User: The target is a bacterial bifunctional deaminase-reductase C-terminal domain-containing protein. The site is mostly loops, with greasy side chains interspersed among acidic ones. How does a binder cover the greasy parts without stranding polar groups away from water?

Target sequence: MADTARQTAGGKVLWHFTMSLDGFVAGPNHEMDWMTGFSSRPGLIEEYVETTGAVLGGRTGWDNTVDDVRPYGGAWEGPLFILTHHPEDAKPADGVTFLSVDPAEAVRIGLDAAGGKNLEVFSPTIGAQLLELGLIDEIDLHIAPVLLGEGIRLYDNPGGKAIRLHRADVEDPTLALNVRYLPVR

Starting minibinder, 91 residues: GLRERLDEIRRIAREALENKEYEASYIDFGGFLSFVQTLRRRLKEALESGDLSEENRELIAIVKELLVESREVFAIFMRIRKEFKREIKRK

In silico complex, binder last:
Amino acid sequence: MADTARQTAGGKVLWHFTMSLDGFVAGPNHEMDWMTGFSSRPGLIEEYVETTGAVLGGRTGWDNTVDDVRPYGGAWEGPLFILTHHPEDAKPADGVTFLSVDPAEAVRIGLDAAGGKNLEVFSPTIGAQLLELGLIDEIDLHIAPVLLGEGIRLYDNPGGKAIRLHRADVEDPTLALNVRYLPVR
Amino acid sequence: GLRERLDEIRRIAREALENKEYEASYIDFGGFLSFVQTLRRRLKEALESGDLSEENRELIAIVKELLVESREVFAIFMRIRKEFKREIKRK
Repeated sequence: MADTARQTAGGKVLWHFTMSLDGFVAGPNHEMDWMTGFSSRPGLIEEYVETTGAVLGGRTGWDNTVDDVRPYGGAWEGPLFILTHHPEDAKPADGVTFLSVDPAEAVRIGLDAAGGKNLEVFSPTIGAQLLELGLIDEIDLHIAPVLLGEGIRLYDNPGGKAIRLHRADVEDPTLALNVRYLPVR
Repeated sequence: GLRERLDEIRRIAREALENKEYEASYIDFGGFLSFVQTLRRRLKEALESGDLSEENRELIAIVKELLVESREVFAIFMRIRKEFKREIKRK
């Protein structure tokens, strides 16, 4: 039984990450090796590959990619936009467009390129800015059974107001997620 | 340690290829690439440290060995990703 409904190509802006249980999307040096050794449900990656029309990322994430490997390990091919104040300094790659525009404009450009499919946002910083602007339609998380203890937070908003969320795909949108974990020995 | 991490990733990659579990490897490949970057960073830091201790020399040797071994693991993941693209294309 799927824990979420199948993703759809609805022209949505998705803020999408794999995240540690304690709220980090990467280690402090952008490490993501903690993401190995657990499963996702069958068909999940294919759903996103089929429904994603464009990707918007940040300069830091781009600078930390290995040898221009594209989203989903290269299984997805499509327009990739990287938001940066200094596009002239970015490592170039085919199918990658470097933008120095505000986040709302980047979304408009990305959605146009997505051609009716979804725009995925792979940056915590850009995602937080877009959330504040009301431009995130959906937050999609794969919560790894890992406690990292430190790193780059999905959402880091010191001094800001709490943001309330409704769960998708449940009858009561205010329902808490209830899980139990056993430490591995 | 670093050795145990690569050994586990290698095992995961080999099992995924053997069992034709191509989709499941997406997260594992991302984790593997990040691990390689960690090895490169650790090597650079150890070489630039000026530390002449036996401990640092052993670290350099181990990380160099793991980087060589990681090329095989990278090739396995590239084969898996190629097969996954072929499966998506058929649909």

Reply: It has to match both shape and chemistry, which we can examine by comparing each variant with the best design so far. However believable they seem, the structures and binding effects here are all computed, not measured.

User: What does Glu23Asp do, in the binder's second helix?

Reply: Computed binding goes down, so Glu23 stays. Aspartate keeps the charge with a shorter reach, but neither design is placed reliably on the target, so contacts cannot explain the loss.

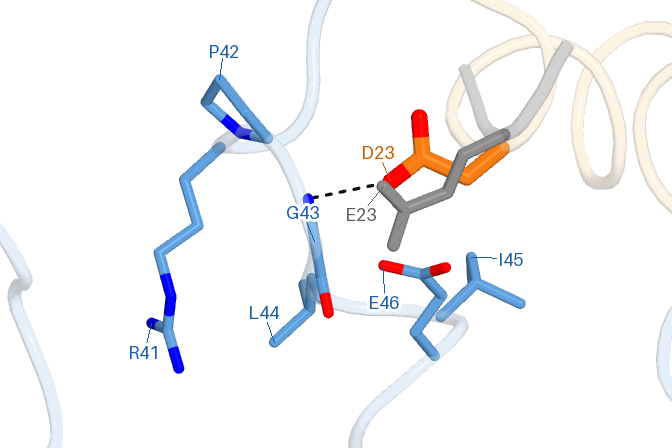
Glu23Asp beside target residues Arg41 through Glu46, with the old side chain gray, the new one orange and the target's residues blue. Only one of the repeated predictions is pictured each time, with dashes for its possible hydrogen bonds; a bond that most other predictions lack is treated as absent in the text.

User: And Arg81Lys, in the third helix?

Reply: Computed binding holds about level, and Arg81 is retained. Both side chains are positive, and neither gives a trustworthy model of the complex.

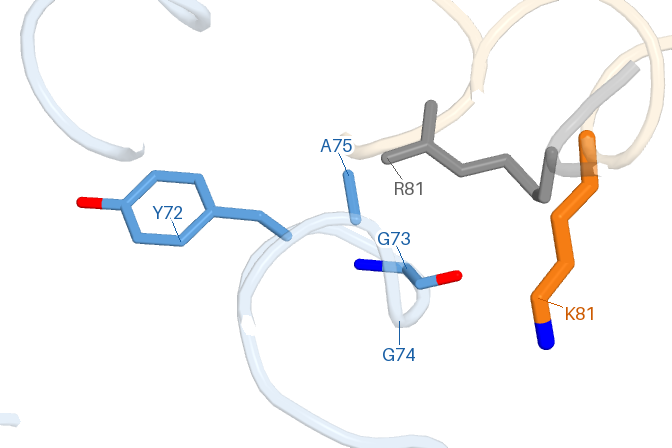
Arg81Lys with target Tyr72, Gly73, Gly74 and Ala75.

User: What about Ala75Glu, on that same binder helix?

Reply: It makes no real difference to computed binding and is not kept. A methyl group gives way to a longer, acidic side chain, with the binder's placement uncertain either way.

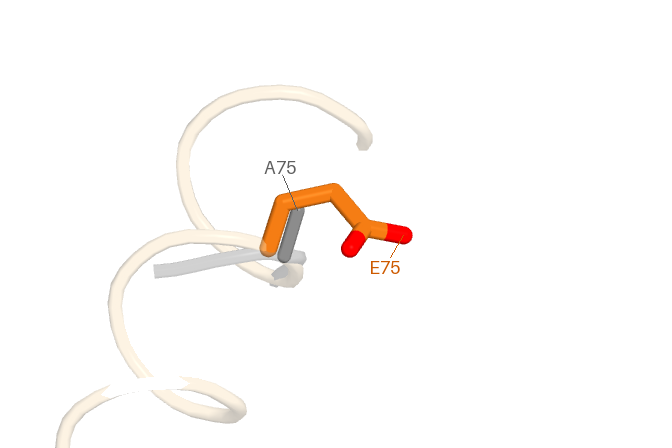
Ala75Glu on the binder, with no target residue near enough to draw.

User: Suppose the charge at position 81 is reversed, with Arg81Glu?

Reply: Computed binding is again about the same, so arginine remains. Whereas the starting design has no dependable contacts, the glutamate lies against target Gly73 and Gly74 and hydrogen bonds to the Gly74 backbone. Plausible contacts alone need not mean a better design.

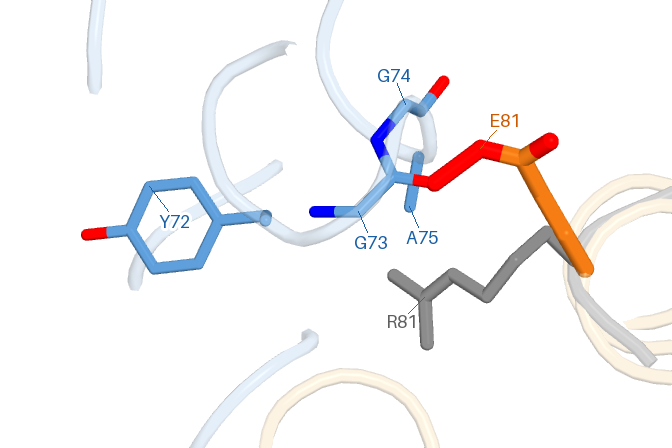
Arg81Glu alongside target residues Tyr72 through Ala75.

User: How does Phe29Leu fare, in the second helix?

Reply: With computed binding essentially unchanged, the starting design stands. The phenylalanine cannot be located reliably against the target, and the smaller, still hydrophobic leucine finds no consistent partner.

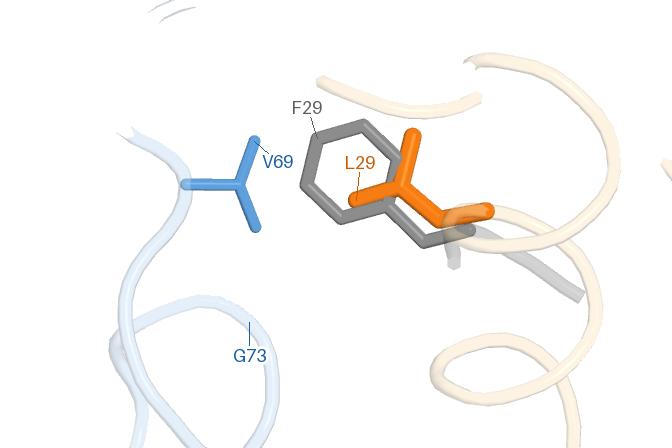
Phe29Leu with target Val69 and Gly73.

User: And next door, Gly30Val?

Reply: Computed binding goes up, making this the best design so far. With glycine there is no side chain and no settled binding geometry, while valine nestles against target Met32 and Met35. Covering these flexible, greasy loop residues probably gives the second helix an anchor.

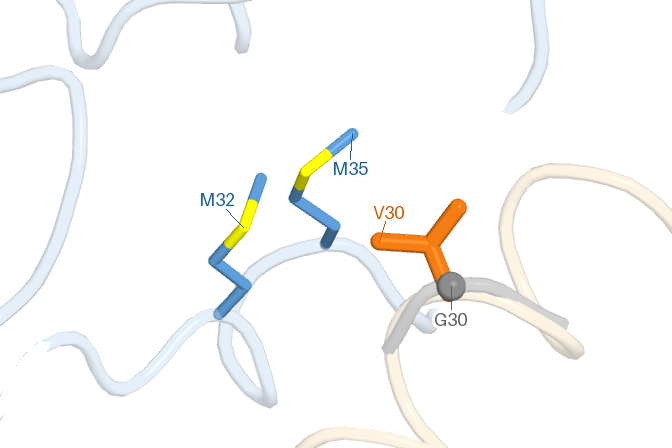
Gly30Val with target Met32 and Met35.

User: With Val30 carried forward, what does Ser34Thr do, one turn along?

Reply: It sends computed binding down and is set aside. Ser34 sits against target Met32 and Asp33 and hydrogen bonds to their backbone, but with threonine the binder's placement becomes uncertain. The hydroxyl survives the replacement, so the added methyl may be crowding the loop.

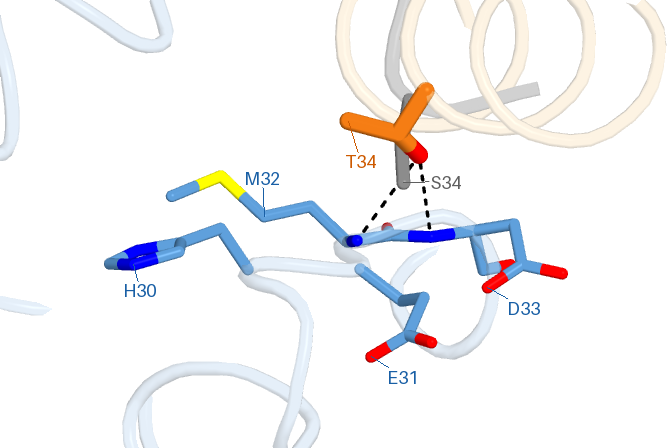
Ser34Thr beside target His30, Glu31, Met32 and Asp33.

User: What about Ile88Met, late in the third helix?

Reply: Computed binding hardly moves, and Ile88 stays. Isoleucine touches target Val49, while methionine also reaches target Glu46 and Ala75. Either hydrophobic side chain seems adequate, and the extra reach brings no evident benefit.

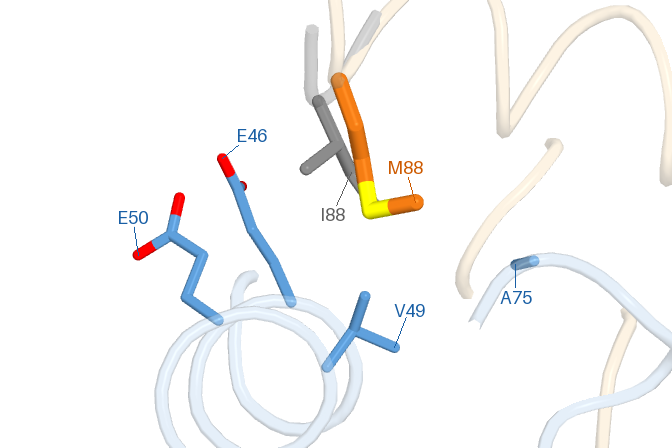
Ile88Met with target Glu46, Val49, Glu50 and Ala75.

User: Back in the second helix, what happens with Ser34Ile?

Reply: Computed binding goes down sharply, so serine is kept. Isoleucine has no hydroxyl to bond with the backbone of target Met32 and Asp33, and no reliable complex emerges. Together with threonine, this suggests that the position needs something both small and polar.

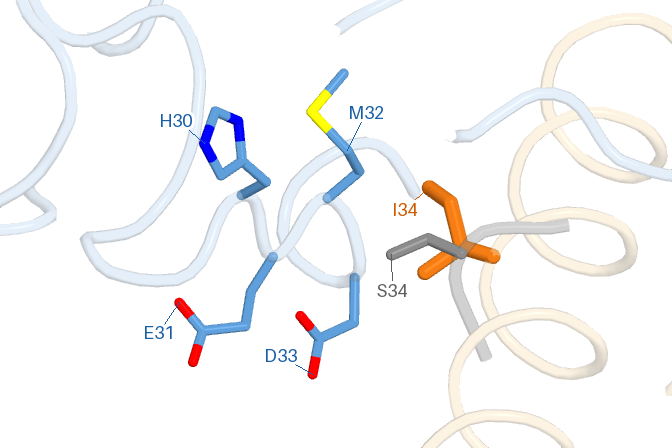
Ser34Ile beside target residues His30 through Asp33.

User: And Ile9Tyr, in the first helix?

Reply: Computed binding goes up by a large margin, and this becomes the best design so far. Ile9 has no consistent target contact, and tyrosine only grazes target Asp33, which hardly explains the gain. Elsewhere, binder Asp28 gains a hydrogen bond to target Thr36, binder Arg41 a salt bridge to target Glu31, and binder Lys85 a contact with target Ala75, while binder Ser34 stops resting against Asp33. The ring may act indirectly, by adjusting how the helices sit.

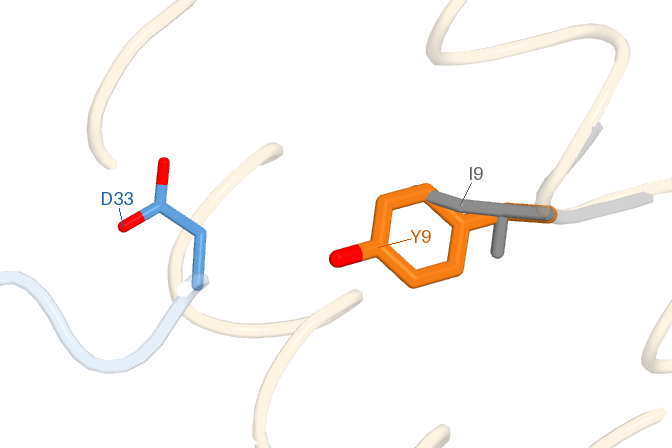
Ile9Tyr with target Asp33.

User: Keeping Tyr9 and Val30, what comes of Leu33Phe in the second helix?

Reply: Computed binding drops steeply, and Leu33 stays. Leucine meets target Val66 and Val69, whereas phenylalanine meets only Val66. Binder Phe29 also loses target Val69 and Gly73, and binder Gln37 loses its hydrogen bond to the backbone of target Asn64. The bulkier ring probably pushes its neighbours off the surface.

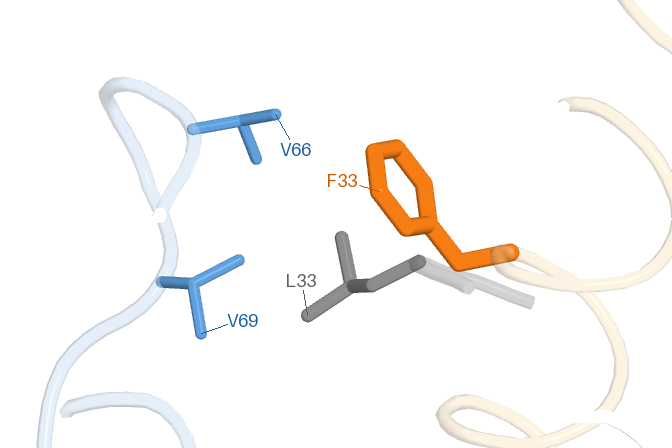
Leu33Phe with target Val66 and Val69.

User: How about Arg41Lys, farther along that helix?

Reply: It leaves computed binding about where it is and is not adopted. Arginine leans on target Asn29 and forms a salt bridge with target Glu31, while lysine merely brushes Asn29. That charge pair therefore looks dispensable.

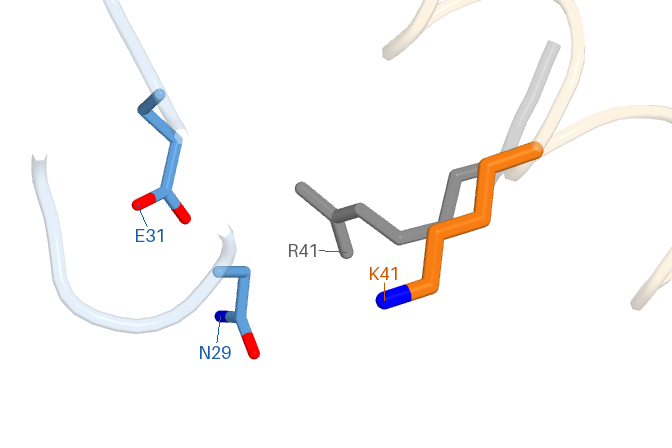
Arg41Lys with target Asn29 and Glu31.

User: And its neighbour, Arg40Leu?

Reply: Here computed binding goes down, so Arg40 remains. Its salt bridge to target Asp67 disappears, and leucine makes no lasting contact in exchange, although binder Ser34 settles back against target Asp33. This charge pair appears to matter more than the one at position 41.

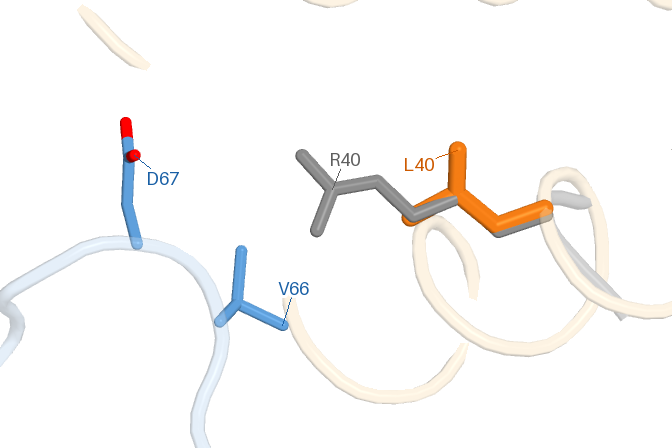
Arg40Leu with target Val66 and Asp67.

User: What does Arg81Met do in the third helix?

Reply: Computed binding goes up, and Met81 joins Tyr9 and Val30 in the best design so far. Both side chains lie against target Gly73, but binder Gln37 now also presses on target Asn64, and binder Phe74 on target Val66. An uncharged, flexible chain may suit this glycine loop better. That fits the lack of gain from lysine and glutamate, though those replacements belong to the starting background.

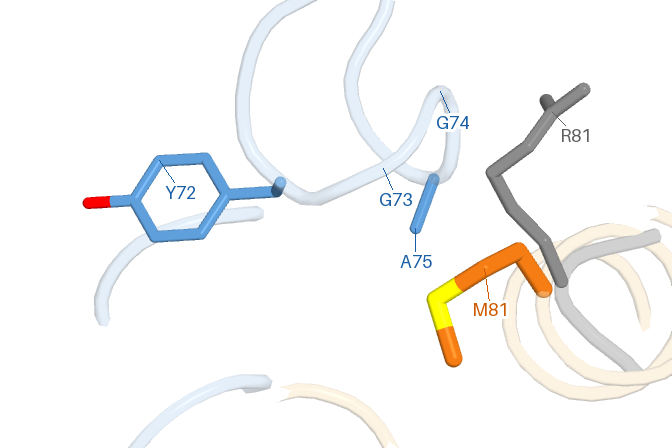
Arg81Met with target Tyr72, Gly73, Gly74 and Ala75.

User: What about Glu23Lys, in the second helix?

Reply: This takes computed binding far down, and glutamate stays. Glu23 rests on target Gly43 and Ile45 and hydrogen bonds to the backbone of Gly43, Leu44, Ile45 and Glu46. Lysine only skims Ile45 and Glu46, and binder Lys91 loses its contact and salt bridge with Glu46.

A target helix begins here, and its exposed backbone NH groups probably welcome a carboxylate, which lysine cannot imitate. Aspartate's earlier loss suggests that reach matters too.

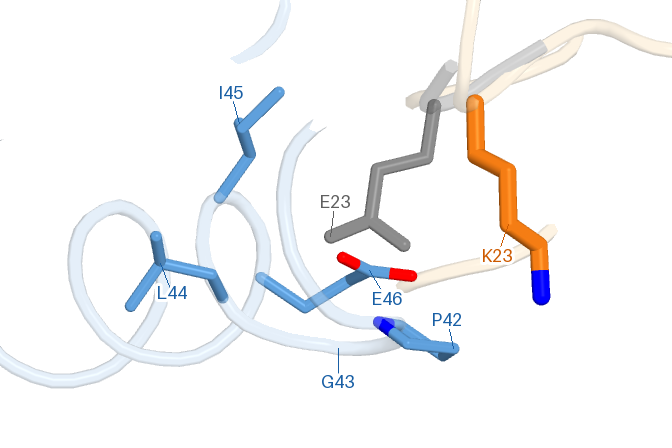
Glu23Lys beside target residues Pro42 through Glu46.

User: And Phe29Asp, on the same binder helix?

Reply: Computed binding falls a long way, so Phe29 is retained. Its ring covers target Val69 and Gly73, whereas the aspartate variant has no dependable placement. Burying a charge there is likely to be costly. Leucine's neutral result is compatible with a need for hydrophobicity, although it comes from a design that is already poorly placed.

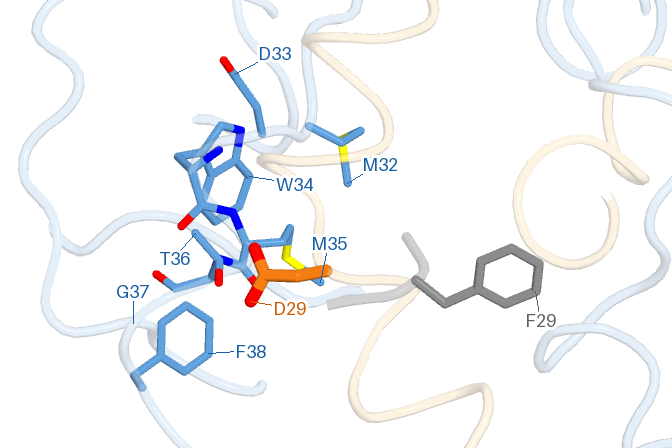
Phe29Asp laid onto the earlier design's pose, with target residues Met32 through Phe38.

User: Which design comes out best overall?

Reply: The one carrying Ile9Tyr, Gly30Val and Arg81Met. Its computed binding is far above that of the start, and its interface is predicted with confidence.

Its sequence: GLRERLDEYRRIAREALENKEYEASYIDFVGFLSFVQTLRRRLKEALESGDLSEENRELIAIVKELLVESREVFAIFMRIMKEFKREIKRK

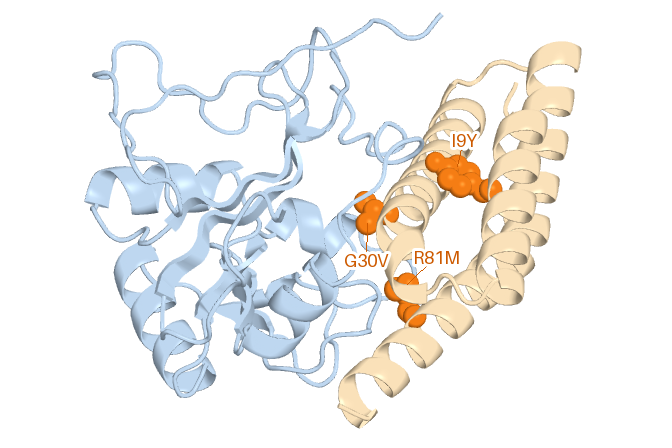
The whole final complex, with the target pale blue, the binder pale orange and the side chains from Ile9Tyr, Gly30Val and Arg81Met as orange spheres.

User: So what does this target want from a binder?

Reply: The predictions favor a second helix with well-fitted hydrophobic side chains: Val30 against target Met32 and Met35, Leu33 against target Val66 and Val69, and Phe29 over target Val69 and Gly73. They also favor methionine at position 81 and tyrosine at position 9, the latter for unclear reasons. Binder Tyr26, Ile27, Phe74 and Phe84 extend the modelled contact surface, though no variant tests them.

Around that core, they favor specific polar partners: Glu23 for the backbone at the start of the target helix, a small Ser34 for the backbone of target Met32, and Arg40 for target Asp67. Binder positions 41 and 88 tolerate a similar side chain.

The things to avoid, by these predictions, are a shorter or positive side chain at 23, aspartate at 29, a bare glycine at 30, a bulky ring at 33, branching at 34 and loss of the positive charge at 40.